Nanobody variants against a bacterial cobalamin adenosyltransferase

The target, a bacterial cobalamin adenosyltransferase: MGGGGVLRVANLTQECSMVRLEDARPLIAAAEKKAQELGQPMNIAVADEGGNLVAHVRMDGAWLGSIDISIKKAFTSRAFDITTQELAKNAQPGGQFYGIHASNDGRVMIFAGGIPLKKNGKVVGAVGVSEGSGDQNHADATAGASAF

The starting nanobody: EVQLVESGGGLVQPGGSLRLSCAASGFEFSLYTMSWVRQAPGKGLEWVATIYSGGDLIYYVDSVKGRFTISRDNAKKSLYLQMNSLRAEDTAVYYCARYRGGNFRPGGTGTYSHRGQGTLVTVSS

Predicted structure:
């Protein structure tokens, strides 16, 4: 009479460490609201712990080319666990990390708009915003991340 | 407190030029898309021009294209409208406004979160 002997550890994953679509929706809504306040349509992307895209929104009138850039900003912020604004400080010509943008098959973005998403002090994903000025993109991503 | 103060209006003959200025304060001007709107006597508000925060995207109502130039100086927190080849139908009170659009590019149907008190432009012989 075998059959009940598998004892499962119920918490193999800490469910709160994953960014799911239901987590991304209110984040994107907050970033869209901020973008509307600024009068700047945006591309907004959310990535999970693996740096994989969970959701993306292109607001009407936002650039086609900023779709890819917003996704790559989210990847970058997760890949290095910092904002792309902070990464950019040392990635300009003359900086120690100049050339980092050529790594990871060119997926590393060295300008503002990417912000890590944290839960309990751990980076669990990222948001990436592109379209406006660097300051606008960072402000919009901050509004989204603050809703997480 | 958001403040927008327009200046540079006045009386000008048809074919003349004026330059409007708008001094902004109480908000981070460089983050915001800005517009000029106008109100002719007895009429509603009409959108004139919009400039994105970086100055890189600019839109005009068709009736002013080629005659009006919108610009901004983010360091001076100022918005400008150069008006050339003025016509009688350009007579209006001109307002500096913060554009608060939906998901569409500006084009006359957007909303404005704030505007100034306006400056009068009169184009008359």
């Amino acid at each position: 009479m075998g059959g009940g002997g598998v004892l499962r550890v119920a918490n193999l994953t800490q469910e709160c460490s994953m960014v799911r679509l239901e987590d991304a929706r209110p984040l994107i809504a907050a970033a869209e609201k901020k973008a509307q306040e600024l009068g700047q349509p945006m591309n907004i992307a959310v990535a999970d712990e693996g740096g994989n895209l969970v959701a993306h929104v292109r607001m009407d009138g936002a650039w086609l080319g900023s779709i890819d850039i917003s996704i790559k900003k989210a990847f970058t912020s997760r890949a290095f666990d910092i904002t792309t604004q902070e990464l950019a400080k040392n990635a300009q010509p003359g900086g120690q990390f100049y050339g980092i943008h050529a790594s990871n098959d060119g997926r590393v973005m060295i300008f503002a708009g990417g912000i890590p998403l944290k839960k309990n002090g751990k980076v669990v994903g990222a948001v990436g915003v592109s379209e406006g000025s660097g300051d606008q993109n960072h402000a919009d991503a901050t509004a989204g991340a603050s809703a997480f | 407190e958001v403040q927008l103060v327009e200046s540079g209006g006045g009386l000008v003959q048809p074919g003349g030029s004026l330059r409007l200025s708008c001094a902004a304060s109480g908000f981070e001007f460089s983050l915001y898309t800005m517009s000029w709107v106008r109100q002719a006597p007895g009429k509603g508000l009409e959108w004139v021009a919009t400039i994105y925060s970086g100055g890189d995207l600019i839109y005009y109502v068709d009736s002013v294209k080629g005659r009006f130039t919108i610009s901004r100086d983010n360091a001076k927190k100022s918005l400008y409208l150069q008006m050339n080849s003025l016509r009688a139908e350009d007579t209006a009170v001109y307002y500096c406004a913060r554009y608060r659009g939906g998901n569409f590019r500006p084009g006359g149907t957007g909303t404005y979160s704030h505007r100034g008190q306006g400056t009068l432009v009169t184009v008359s012989s």

The site on the target centres on a helix bearing Gln36, Glu37 and Leu38, which runs into a loop at Gly39, Gln40 and Pro41. Around it lie the loop residues Asp60, Gly61, Trp63 and Glu131, and another helix bearing Asp135 and Gln136. Numbering is sequential along each chain and follows no antibody scheme. All structures and binding outcomes here are computed, not measured. Each design is made from, and compared with, the best so far, called the template.

The first design is p.Arg100Tyr + p.Gly101His, in CDR3, and its predicted binding improves greatly. The starting nanobody cannot be placed reliably on the target. Now Tyr100 hydrogen-bonds to target Gln36 and rests against it and Glu37. His101 pairs backbone to backbone with target Gln36, lies against Gly39 and Pro41, and hydrogen-bonds to the backbone of Asp60. The two rings plausibly seat CDR3 on the helix end, though their contributions cannot be separated. Both edits enter the template.

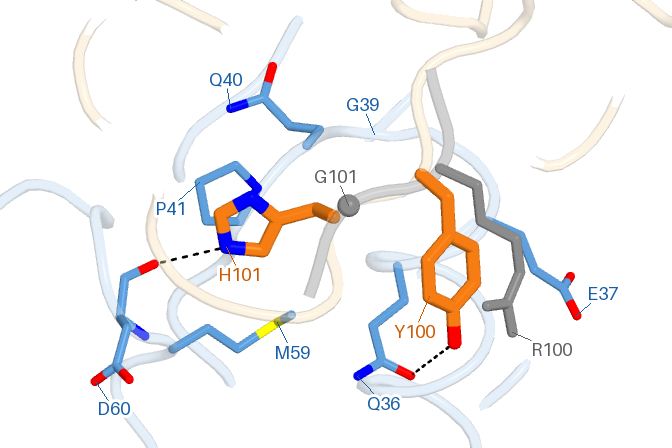
The edits p.Arg100Tyr + p.Gly101His, with old side chains gray, new ones orange, and target residues, including Gln36, Glu37, Pro41 and Asp60, blue. Each close-up shows one of several predicted models, with close polar atoms joined by dashes; the text counts only contacts that most of the models share.

The p.Phe104Val variant is set against the template, and its predicted binding is far inferior. Phe104 lies against target Asp60 and Gly61, whereas with valine no dependable binding mode emerges. A short, branched side chain may be unable to reach that loop. Phe104 stays.

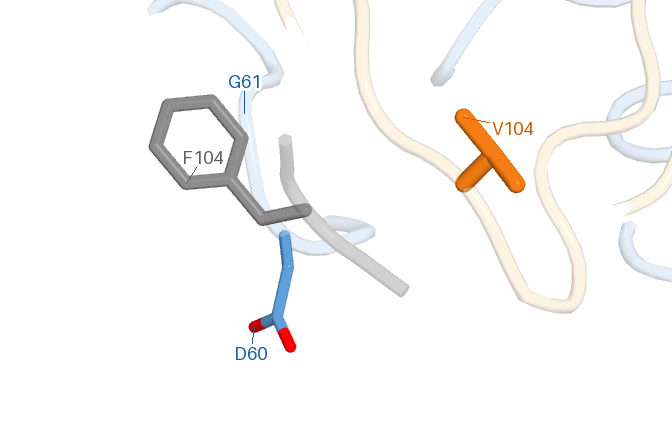
The edit p.Phe104Val, overlaid on the template's pose beside target Asp60 and Gly61.

Variant p.Tyr99His + p.His101Ile is modelled as a severely compromised binder. In the template, Tyr99 covers target Gly39 and His101 spans target Gln36, Pro41 and Asp60, but the variant has no settled position. Isoleucine cannot make side-chain hydrogen bonds, and histidine offers a smaller ring than tyrosine. Either could matter, and neither is kept.

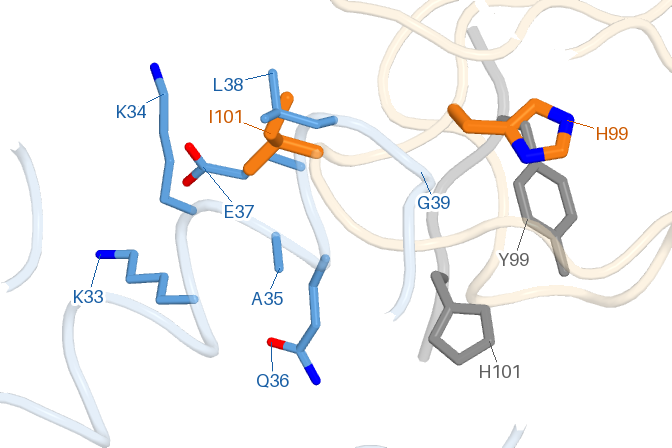
The edits p.Tyr99His + p.His101Ile, overlaid on the template's pose along target Lys33 to Gly39.

With p.Ser53Asn + p.Tyr99His, predicted binding worsens sharply. The template's Ser53, in CDR2, hydrogen-bonds to target Gln136 while its Tyr99 meets target Gly39. After the edits, the arrangement of the complex is uncertain. The recurrence of His99 casts suspicion on it, although the longer asparagine may also fit poorly. The template stands.

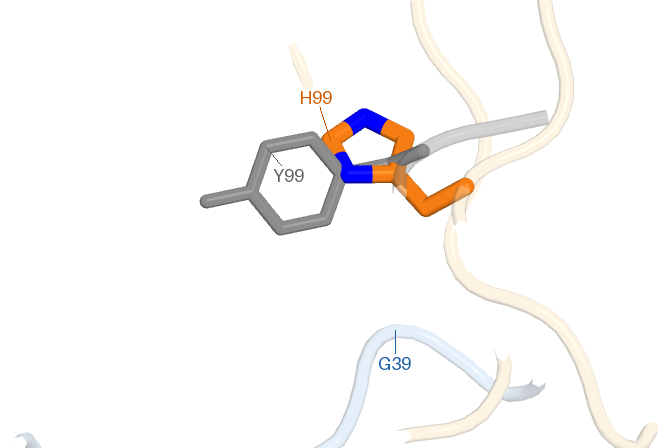
The edit p.Tyr99His, overlaid on the template's pose at target Gly39.

Set against the template, p.Thr33Ser + p.Tyr99Pro has far inferior computed binding. Thr33, in CDR1, hydrogen-bonds to the backbone of target Leu38 and Gly39 and, like Tyr99, leans on that glycine. The variant cannot be placed with confidence and is dropped. Losing threonine's methyl group and tyrosine's ring may loosen the fit, and proline may also distort CDR3.

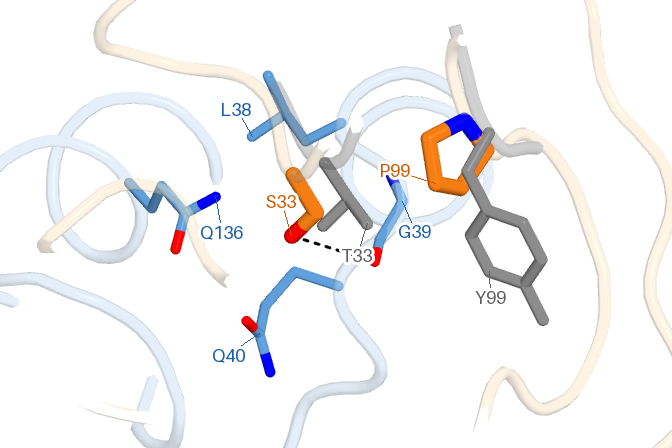
The edits p.Thr33Ser + p.Tyr99Pro, with target Leu38, Gly39, Gln40 and Gln136.

Variant p.Tyr32Phe + p.Tyr100Leu is predicted to be a much poorer binder. Tyr32, in CDR1, rests on target Glu37 and Leu38, and Tyr100 on target Gln36 and Glu37, but no reliable complex forms with their replacements. Both edits remove a hydroxyl beside a largely polar stretch of helix, which may suit purely hydrocarbon side chains less well. Neither can be blamed alone, and both tyrosines stay.

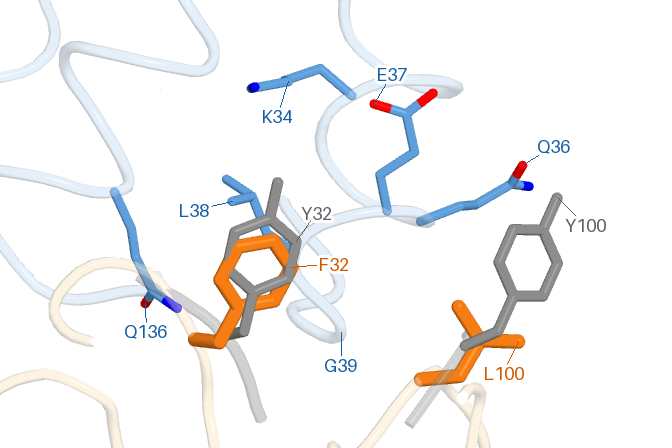
The edits p.Tyr32Phe + p.Tyr100Leu, with target Gln36, Glu37 and Leu38.

The next edit is p.Leu57Arg, in CDR2, and predicted binding improves. Leu57 has no lasting contact with the target. Arg57 lies against target Trp63, forms a salt bridge with Glu131 and hydrogen-bonds to that residue's backbone. Arginine appears to suit this patch because its long chain ends in a flat, positive group that complements both an aromatic ring and a carboxylate. It joins the template.

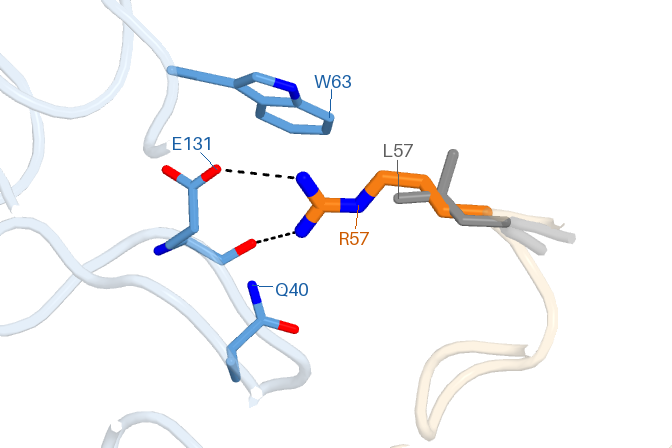
The edit p.Leu57Arg, with target Gln40, Trp63 and Glu131.

The p.His101Gly + p.Phe104Gly variant is compared with this new template, and its modelled binding is inferior. Gly101 keeps the backbone hydrogen bond to target Gln36, which needs no side chain, but loses histidine's packing on Gln36, Gly39 and Pro41 and its bond to Asp60. Gly104 only grazes target Asp60, where phenylalanine sits firmly. Binder Thr33 gains a hydrogen bond to the backbone of target Leu38, apparently too little to compensate. Neither edit is kept.

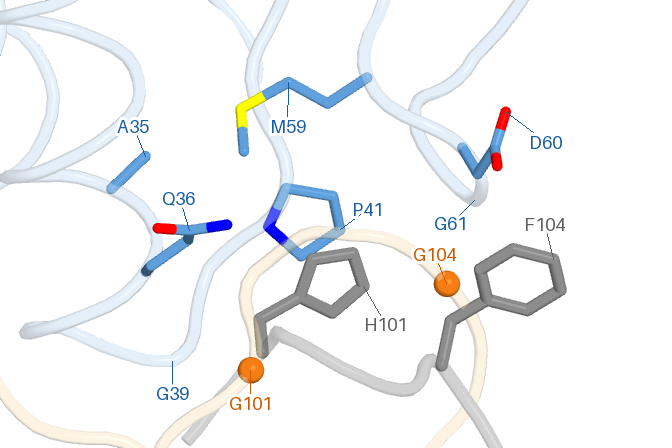
The edits p.His101Gly + p.Phe104Gly, with target Gln36, Gly39, Pro41, Asp60 and Gly61.

Variant p.Tyr99Ala behaves in prediction as a greatly weakened binder. Where Tyr99 covers target Gly39, alanine merely brushes Glu37, Leu38 and Gly39. Binder His101 also loses its backbone bond to target Gln36 and its packing on Gly39 and Pro41. Glycine leaves its backbone open to a flat ring, and the tyrosine, which is retained, seems both to fill that space and to brace its own loop.

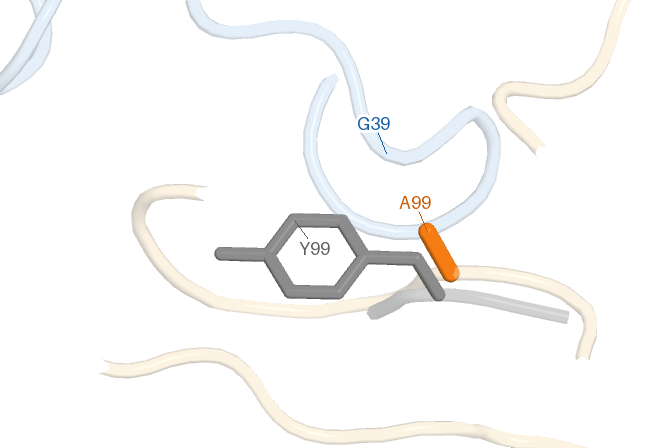
The edit p.Tyr99Ala at target Gly39.

For p.Arg57Thr, predicted binding worsens. Arginine's contacts with target Trp63 and Glu131 disappear, and threonine makes no persistent ones. Since neither hydrophobic leucine nor polar threonine engages this patch, length and positive charge are the likely requirements. Arg57 stays.

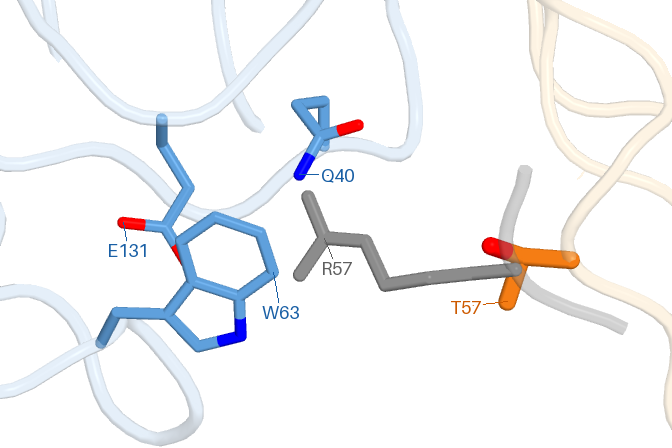
The edit p.Arg57Thr, with target Gln40, Trp63 and Glu131.

The p.Tyr99Arg variant is set against the template, and its computed binding is inferior. Tyrosine's packing on target Gly39 gives way to glancing contacts from Gln36 to Gly39. Size alone seems insufficient, as a flexible, charged chain does not reproduce the ring's fit. The template is unchanged.

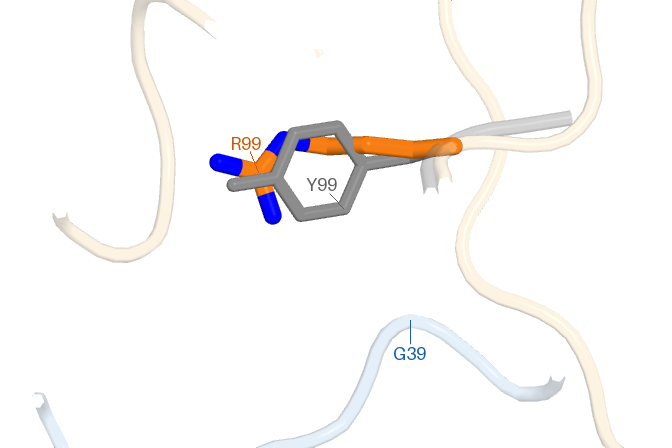
The edit p.Tyr99Arg at target Gly39.

Variant p.Tyr99Ser is modelled as a compromised binder. Serine only skims target Gln36 to Gly39, suggesting that a hydroxyl without the ring cannot cover the glycine. The contacts do not explain why it costs less than alanine. Tyr99 is kept.

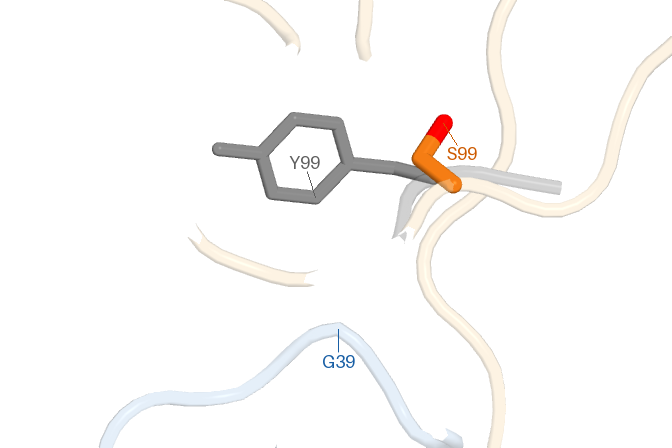
The edit p.Tyr99Ser at target Gly39.

The next design is p.Tyr100Arg + p.Phe104Lys, and predicted binding improves. Arg100, the starting residue, keeps tyrosine's packing on target Gln36 but not on Glu37. Lys104 lies along target Asp60 and Gly61, whereas Phe104 in this template meets only Asp60. Binder Thr33 gains a hydrogen bond to the backbone of target Leu38. Positive charge may suit this acidic neighbourhood, though neither new residue shows a salt bridge and neither can be credited alone. Both enter the template.

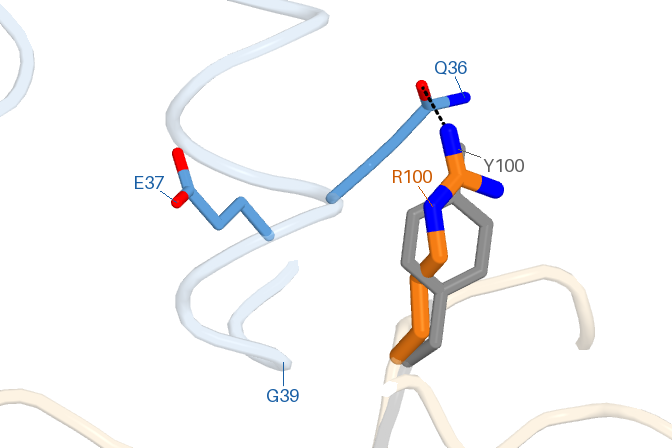
The edit p.Tyr100Arg, with target Gln36, Glu37 and Gly39.

Against the updated template, p.Tyr32Trp + p.Arg98Tyr has far inferior predicted binding. Tyr32 rests on target Glu37 and Leu38, and Arg98, in CDR3, scarcely reaches that glutamate. The variant finds no convincing placement and is discarded. Tryptophan may be too bulky, or Arg98 may matter through its charge or its support of the loop.

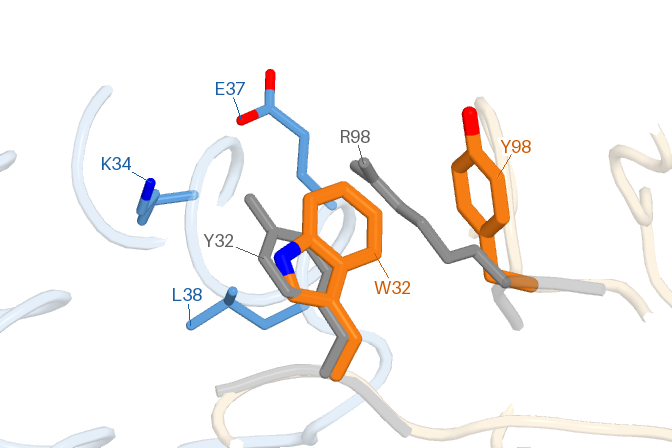
The edits p.Tyr32Trp + p.Arg98Tyr, with target Lys34, Glu37 and Leu38.

Variant p.Tyr99Pro is predicted to be a poorer binder. In place of tyrosine's packing on target Gly39, proline makes faint contact with Gln36, Glu37 and Gly39, and binder Thr33 loses a hydrogen bond to the backbone of target Leu38. Proline's small, puckered ring appears a poor substitute for an aromatic face. The template stands.

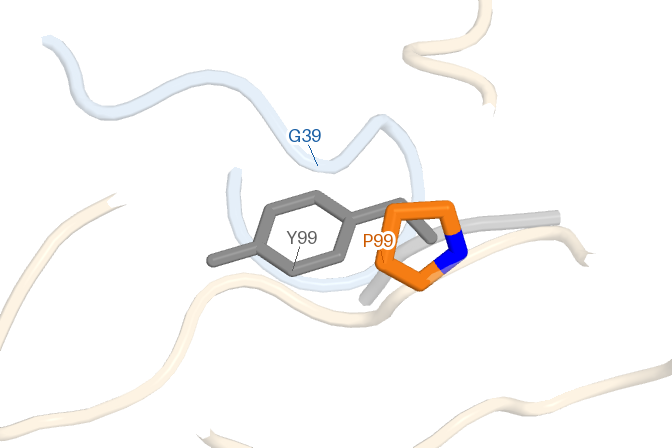
The edit p.Tyr99Pro at target Gly39.

The best design overall is p.Leu57Arg + p.Gly101His + p.Phe104Lys, with position 100 back at its original arginine. Its interface is modelled with confidence, and its predicted binding is far better than that of the start.

Its sequence: EVQLVESGGGLVQPGGSLRLSCAASGFEFSLYTMSWVRQAPGKGLEWVATIYSGGDRIYYVDSVKGRFTISRDNAKKSLYLQMNSLRAEDTAVYYCARYRHGNKRPGGTGTYSHRGQGTLVTVSS

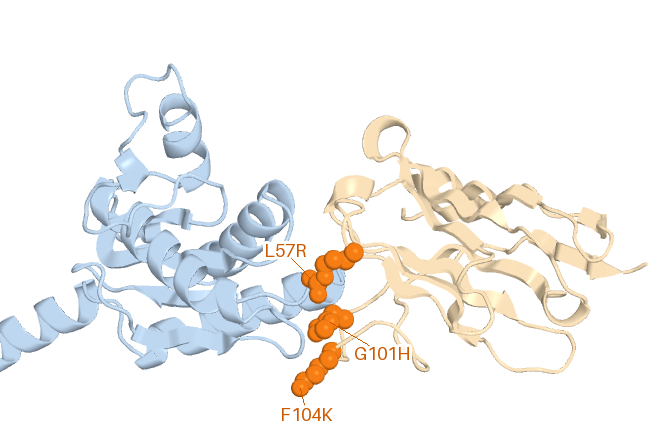
The final complex, with the target pale blue, the nanobody pale orange, and the side chains that differ from the start as orange spheres.

The predictions favor a binder that grips the target's helix end, from Gln36 to Pro41, through backbone hydrogen bonds and close packing. Binder Thr33 and His101 supply those bonds, with the histidine also reaching target Pro41 and Asp60. Binder Tyr99 covers target Gly39, flanked by Tyr32 on target Glu37 and Leu38 and by Tyr52 on target Gln40 and Pro41. Binder Leu31 and Ser53 hold target Gln136 on the other helix.

Around this core, the predictions favor long, positive side chains: arginine at binder position 57 for target Trp63 and Glu131, and Arg100 with Lys104, supported only as a pair, beside target Gln36 and Asp60. They disfavor every tested replacement of Tyr99, leucine or threonine at 57, valine at 104, and glycines at 101 and 104 together. Changes at binder positions 32, 33, 53 and 98 also fare poorly, but each comes with a second edit, so the case for leaving them alone is less certain.